# A helical minibinder against an actinomycete ubiquitin-like domain

The binder covers a face made of strands and loops on its target, a ubiquitin-like domain-containing protein from Actinomycetes. Nonpolar side chains and exposed backbone run across this surface, with arginines among them.

Target sequence: MRVYLFGCASDDFLARVVVTPSERTVAQLAQQLVAWGLAPERGGSLSVRNEAGDLLDLDSTVSAAGLSNGDVFTVERG

Starting binder, 93 residues: SRERNYKRLYNLFLLSARQFLKKLSGKDYSEEEVEELLKDYEKEFSRIFSRYAEKIMDYIENPDDDDFEEYLDEVQEESYAELEELVKAVLAQ

Here is the predicted structure of the unmutated complex.
Amino acid sequence: MRVYLFGCASDDFLARVVVTPSERTVAQLAQQLVAWGLAPERGGSLSVRNEAGDLLDLDSTVSAAGLSNGDVFTVERG
Amino acid sequence: SRERNYKRLYNLFLLSARQFLKKLSGKDYSEEEVEELLKDYEKEFSRIFSRYAEKIMDYIENPDDDDFEEYLDEVQEESYAELEELVKAVLAQ
């Protein structure tokens, strides 16, 4: 099952609609988004938050993290 | 809802303009600086966004379409290329 999400990478000011299989991990979702960015090779850890600001577990799937159609996620560099 | 999604698309598009300003100029522009720079190009920005949003909203409302991911990539690539050209014009003024 696929979901569409509104993604933002705040450090890069990157923003895209992302369609992803709901079994993909939050980490993979974050990497999918930042690959569009200005400096995808920049090191450091990524963190992902939902619209409420809750930090999501990178090893959880998109569905297990509670992300569904139309939800917002934000990627931050550590 | 459709209006909520439309507003979210607009916010993503506006943030992407900020990204292109950074890419093309090497500077981090504040939100206020971005809005001021786009002020003189508001009609063209709105035209590009409206075309993008129309195409995307049709597919967001039908999320089971197997072609959506590939179509989405094509639409966003085209629309953001137009946005990047607009930002180039902004910086050339």

Binder helix 1 runs from target F6 to the loop carrying target F13, L14 and A15. Helix 4 follows target R16 through V19, while helix 3 and the loop after it lie near target Y4 and R2. All structures here are computed, and each outcome reflects how a prediction rates the interface rather than a measurement. Every trial modifies the incumbent, the best design so far, and is compared with it.

## The arginine at the edge

Trial 1, E69Q in helix 4, ranks worse. Binder E69 forms a salt bridge with target R2 and rests against target V19, whereas glutamine only grazes target V19 and Q32. The side chains are similar in size, so the missing charge is the likely cause.

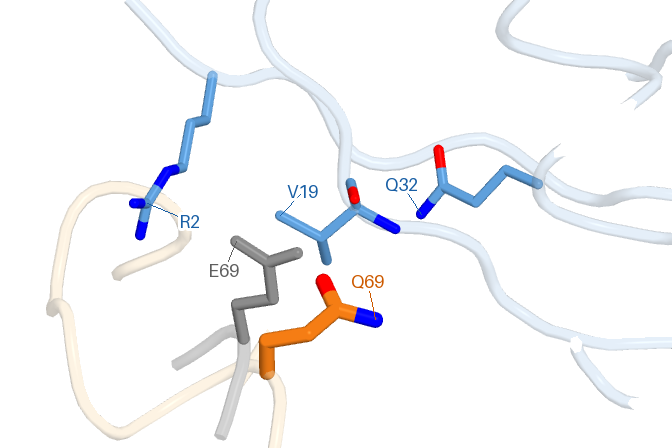
E69Q is shown with target R2, V19 and Q32, the old side chain in gray, the new one in orange and target residues in blue. Only one of the repeated predictions is pictured each time, with dashes for its possible hydrogen bonds; a bond that most other predictions lack is treated as absent in the text.

## Helix 1 and the target loop

In trial 2, S16A is computed to be unfavorable. The helix 1 serine hydrogen-bonds to the backbone of target A15; alanine has no hydroxyl and merely brushes target L14. Binder Q19 picks up a bond to that backbone, apparently without making good the loss.

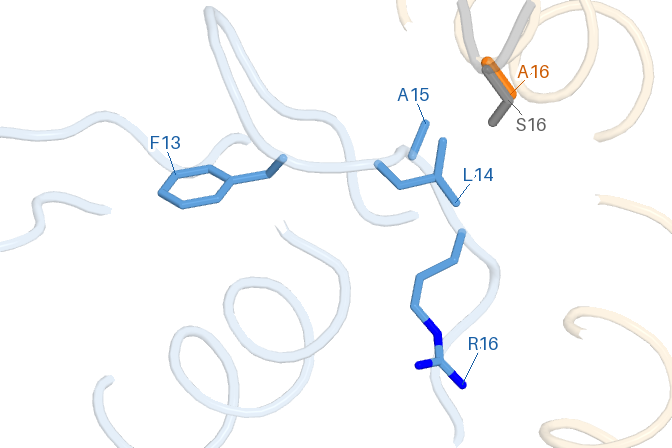
S16A is shown beside target F13, L14, A15 and R16.

Trial 3 combines L12Q/K22L, and the predicted effect is negative. Binder L12 lies among target F6, A15, R16 and V17. Glutamine gives up the V17 contact and adds hydrogen bonds to the target backbone at G7 and R16, while leucine at binder position 22 loses the lysine's contact with target F13. Burying an amide in a greasy patch may be costly, but either change could be responsible.

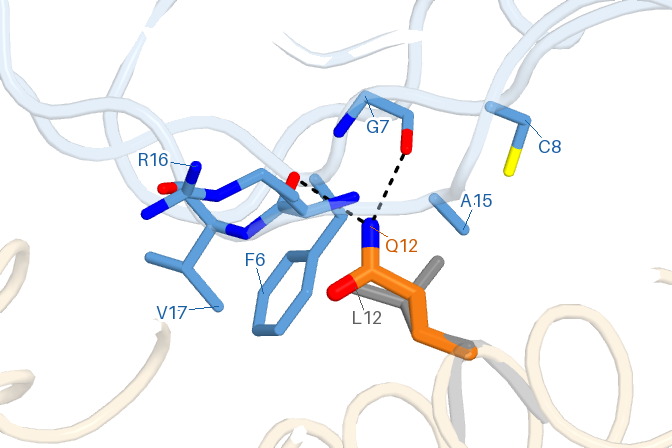
L12Q is shown with target F6, G7, A15, R16 and V17.

R18M, in trial 4, ranks about the same and is not kept. Binder R18 leans on target F13 and methionine finds no lasting partner, so this contact seems dispensable.

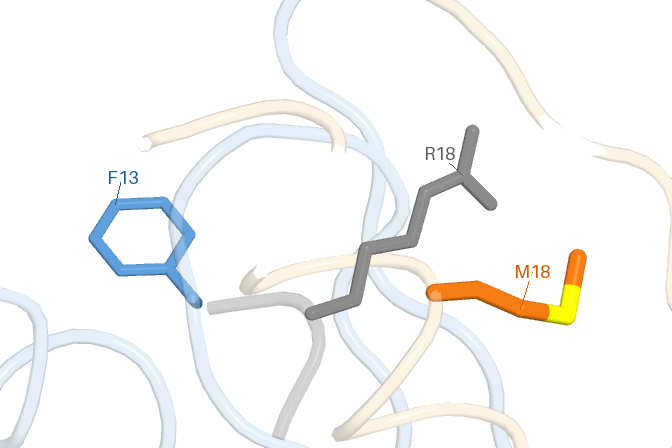
R18M is shown next to target F13.

## Contacts across both helices and the binder loop

The predicted effect of trial 5, Q19M/D73N, is neutral. In helix 1, methionine keeps the glutamine's contact with target F13 and trades target L38 for L14. In helix 4, asparagine sits more closely against target W36 than aspartate does. Both changes may be harmless, or they may cancel; neither is retained.

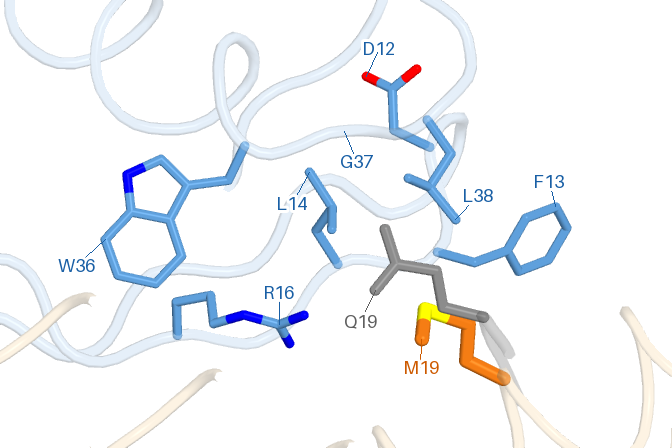
Q19M is shown with target F13, L14 and L38.

Trial 6, P63F/D66V in the binder loop, also leaves the ranking essentially unchanged. The proline hardly reaches the target, while phenylalanine spreads over target R2, V3, Y4 and V19. However, valine replaces the aspartate's salt bridge to target R2 with a backbone hydrogen bond, and binder F68 leaves target V19. Gains and losses may balance, and the incumbent stays.

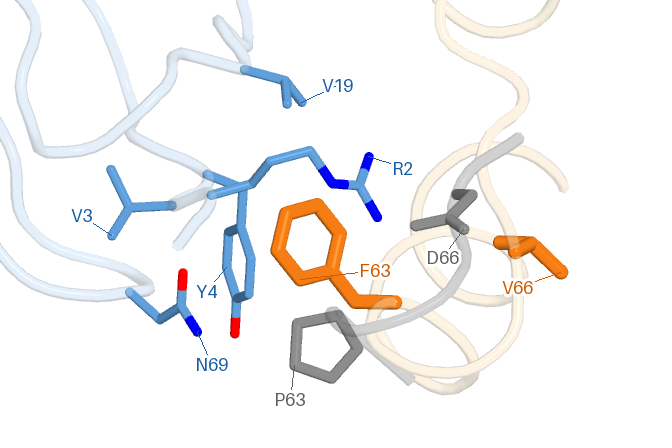
P63F/D66V is shown with target R2, V3, Y4 and V19.

With S16N, trial 7 gives a better predicted binder and a new incumbent. Asparagine preserves the serine's hydrogen bond to the backbone of target A15 and also nestles against target L14 and A15. Given the alanine result, the site seems to reward a polar group, especially one that fills more space. Helix 4 adjusts too: binder D73 pairs with target R16, and binder E77 and Y80 meet target W36.

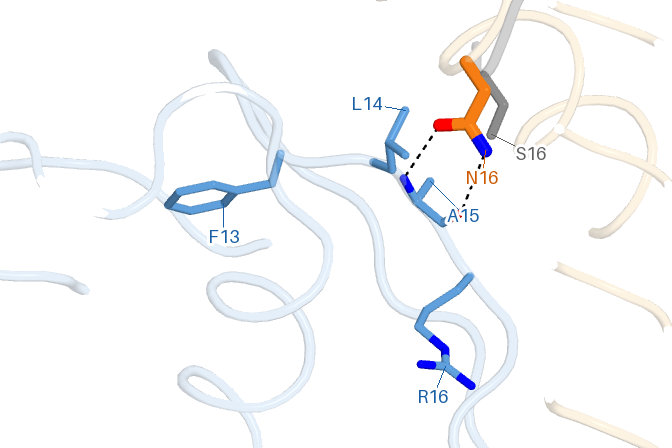
S16N is shown beside target F13, L14, A15 and R16.

Trial 8, R8Q/Y80D, ranks better, and both changes are carried forward. In helix 1, glutamine keeps the arginine's contacts with target F6 and V72 but loses its salt bridge to target E51. Binder R4 takes over the hydrogen bond to the backbone of target G70. In helix 4, the tyrosine's contacts with target W36 and the A15 backbone give way to an aspartate salt bridge with target R16, replacing the one from binder D73. That pairing is a plausible benefit, though neither change is tested alone.

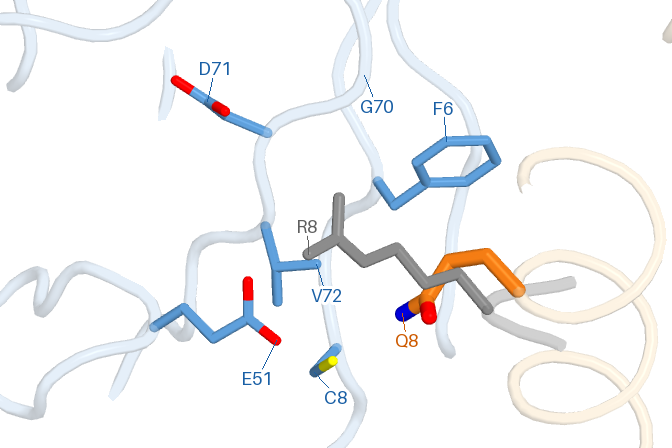
R8Q is shown with target F6, E51, G70 and V72.

## Helix 4 and the loop leading into it

Q76E makes a poorer predicted binder in trial 9. Binder Q76 lies against target R16 and V17 and hydrogen-bonds to the V17 backbone. Glutamate keeps that bond and gains a salt bridge to target R16, but no longer fits closely against V17. With binder D80 already serving the arginine, another charge may not repay the cost of shedding its water.

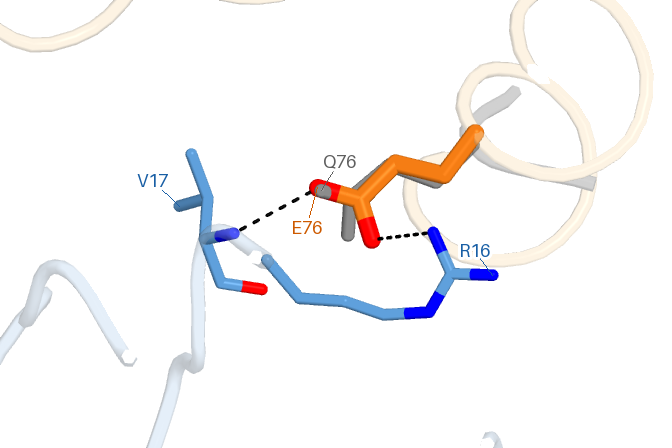
Q76E is shown with target R16 and V17.

Trial 10 takes D73N alone, and it is computed to be unfavorable. Both side chains touch target W36, so local contacts do not explain the result. Farther away, binder Q19 loses its hold on target A9 and F13, and binder K23 leaves target L38. The neutral outcome of trial 5 involved a second change and an earlier incumbent.

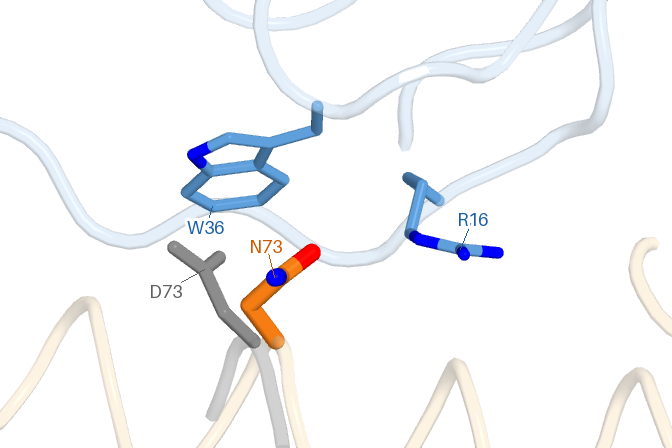
D73N is shown with target R16 and W36.

D65A makes no appreciable predicted difference in trial 11 and is set aside. The loop aspartate holds target R2 through a salt bridge and a backbone hydrogen bond, while alanine scarcely reaches it. This acid appears more expendable than binder E69, perhaps because it sits on a flexible loop.

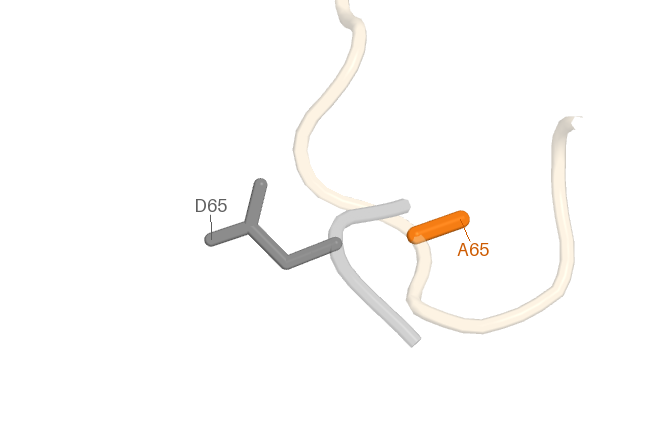
D65A is shown with the old binder laid onto the new pose, and no target residue is near enough to be drawn.

Trial 12, F68L/Q76N in helix 4, ranks far worse. Leucine keeps the phenylalanine's contact with target V19 but not with target R2. Asparagine, one methylene shorter than glutamine, still touches target R16 but loses both the packing and the backbone hydrogen bond at target V17. That lost reach is a reasonable suspect, although the pair cannot be separated.

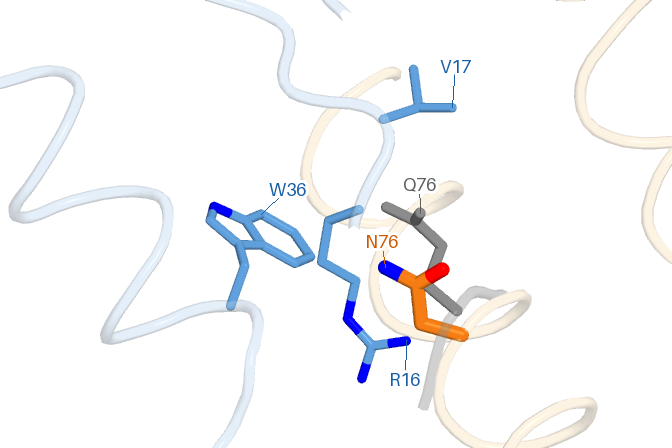
Q76N is shown with target R16, V17 and W36.

## The target loop and the patch at target V19

For N16V/K22R in trial 13, the predicted effect is negative. Valine cannot make the asparagine's hydrogen bond and only skims target A15. Arginine keeps the bond that binder K22 now makes to the backbone of target D11, and adds contact with target D12. The valine is the likelier culprit, since alanine also fares badly at this position.

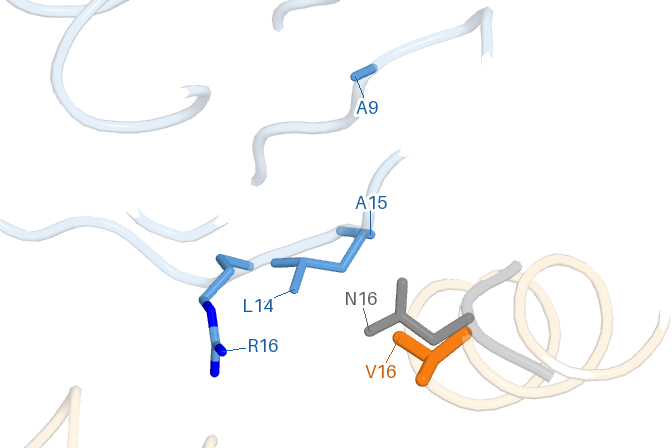
N16V is shown with target A9, L14, A15 and R16.

Trial 14, F68V, is computed to be favorable and becomes the incumbent. Valine stays on target V19 and drops the ring's contact with target R2. Binder P63 gains a backbone hydrogen bond to that arginine, and binder E69 settles against target V19. A compact side chain may let its neighbors seat better. Since leucine makes the same direct contact, suspicion in trial 12 falls further on Q76N.

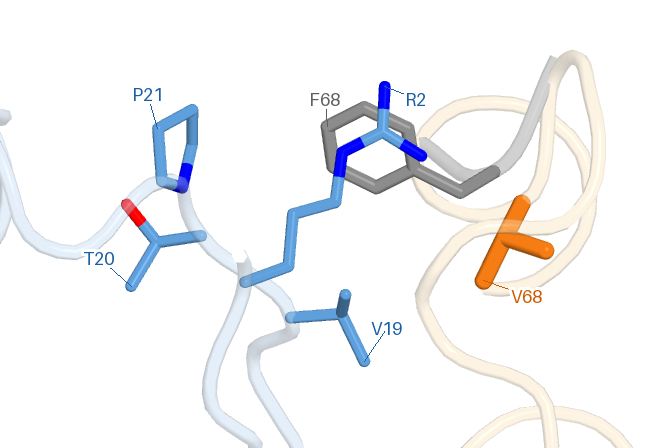
F68V is shown with target R2, V19, T20 and P21.

K23R/D73E ranks level with the incumbent in trial 15 and is not adopted. In helix 1, arginine exchanges the lysine's packing against target L38 for hydrogen bonds to the target backbone at D12 and L38, and touches target L14. In helix 4, glutamate stays on target W36 and adds a salt bridge to target R16. These extra polar contacts bring no net gain, possibly because they compete with water.

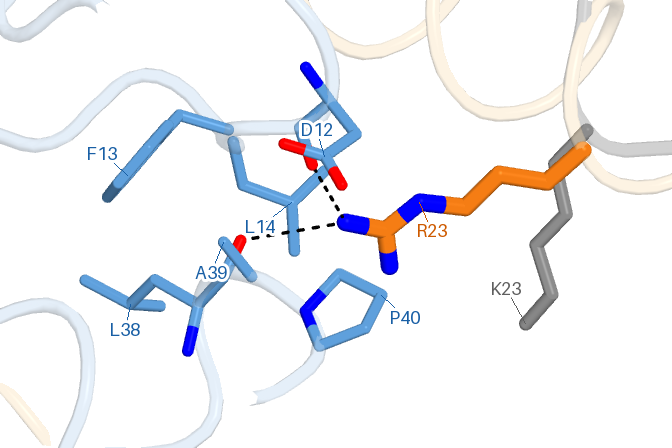
K23R is shown with target D12, L14 and L38.

In trial 16, L15W is a far poorer predicted binder. The helix 1 leucine fits against target C8 and A15. Tryptophan keeps the A15 contact and hydrogen-bonds to the backbone of target F13, but loses C8. Binder L12, Q19 and K22 also lose contacts with target F6, A9 and D11, respectively, suggesting that the bulky ring disturbs the seating of the helix.

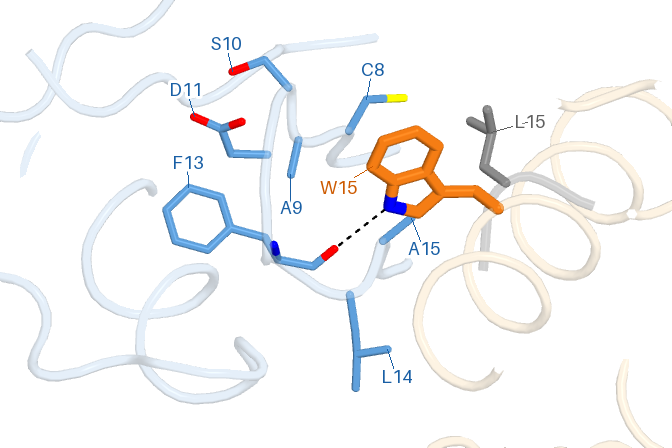
L15W is shown with target C8, A9, D11, F13 and A15.

## The flanks of the interface

The predicted effect of P63Q in trial 17 is negligible, so proline stays. Its backbone hydrogen bond to target R2 disappears, and glutamine makes only glancing contacts nearby. Together with trial 6, this suggests a tolerant loop position.

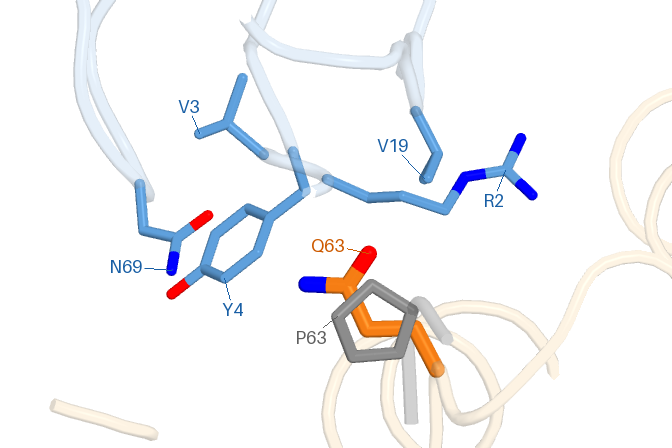
P63Q is shown with target R2, V3, Y4, V19 and N69.

Trial 18, F20M in helix 1, ranks worse. The phenylalanine rests against target L14, which methionine hardly reaches, and binder Q19 loses that leucine too. The rigid ring probably supports this part of the target loop better than a flexible chain.

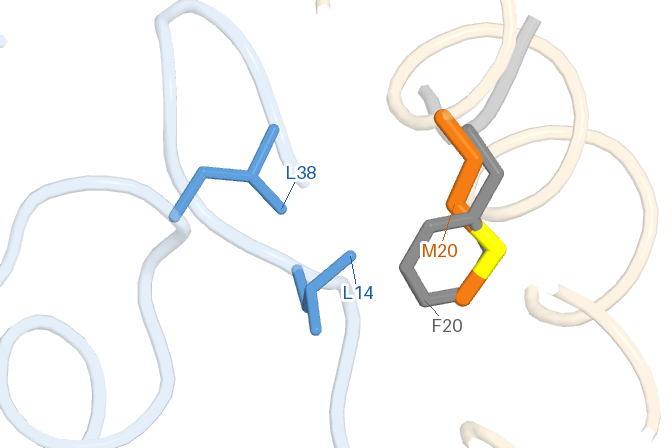
F20M is shown with target L14 and L38.

## What this surface wants

The best design is the incumbent from trial 14, carrying R8Q/S16N/F68V/Y80D. It ranks far better than the start, and its interface is predicted with confidence.

Final binder: SRERNYKQLYNLFLLNARQFLKKLSGKDYSEEEVEELLKDYEKEFSRIFSRYAEKIMDYIENPDDDDVEEYLDEVQEESDAELEELVKAVLAQ

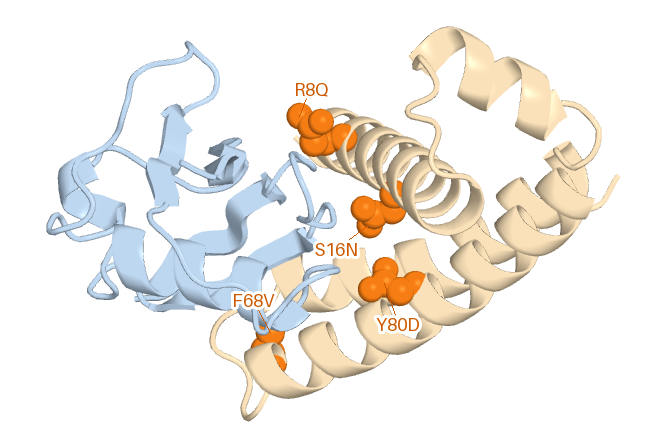
The final complex shows the target in pale blue, the binder in pale orange and the side chains that differ from the start as orange spheres.

The predictions favor neutral amides that reach the target backbone while fitting closely around it: binder N16 at target A15 and binder Q76 at target V17. They also favor well-sized nonpolar side chains, with binder L15 against target C8 and A15, binder F20 against target L14, and a compact binder V68 on target V19. Binder L12 on target F6 and L72 on target V17 through V19 complete the nonpolar contacts, though neither is tested alone.

Among the acids, the predictions support binder E69 near target R2 and binder D73 beside target W36. Binder D80 facing target R16 is favored as a pair with Q8.

They argue against tryptophan at binder position 15, small nonpolar residues at 16, and a charged or probably a shortened side chain at 76. Binder positions 18, 63 and 65 appear forgiving, and adding salt bridges or hydrogen bonds does not by itself improve predicted binding.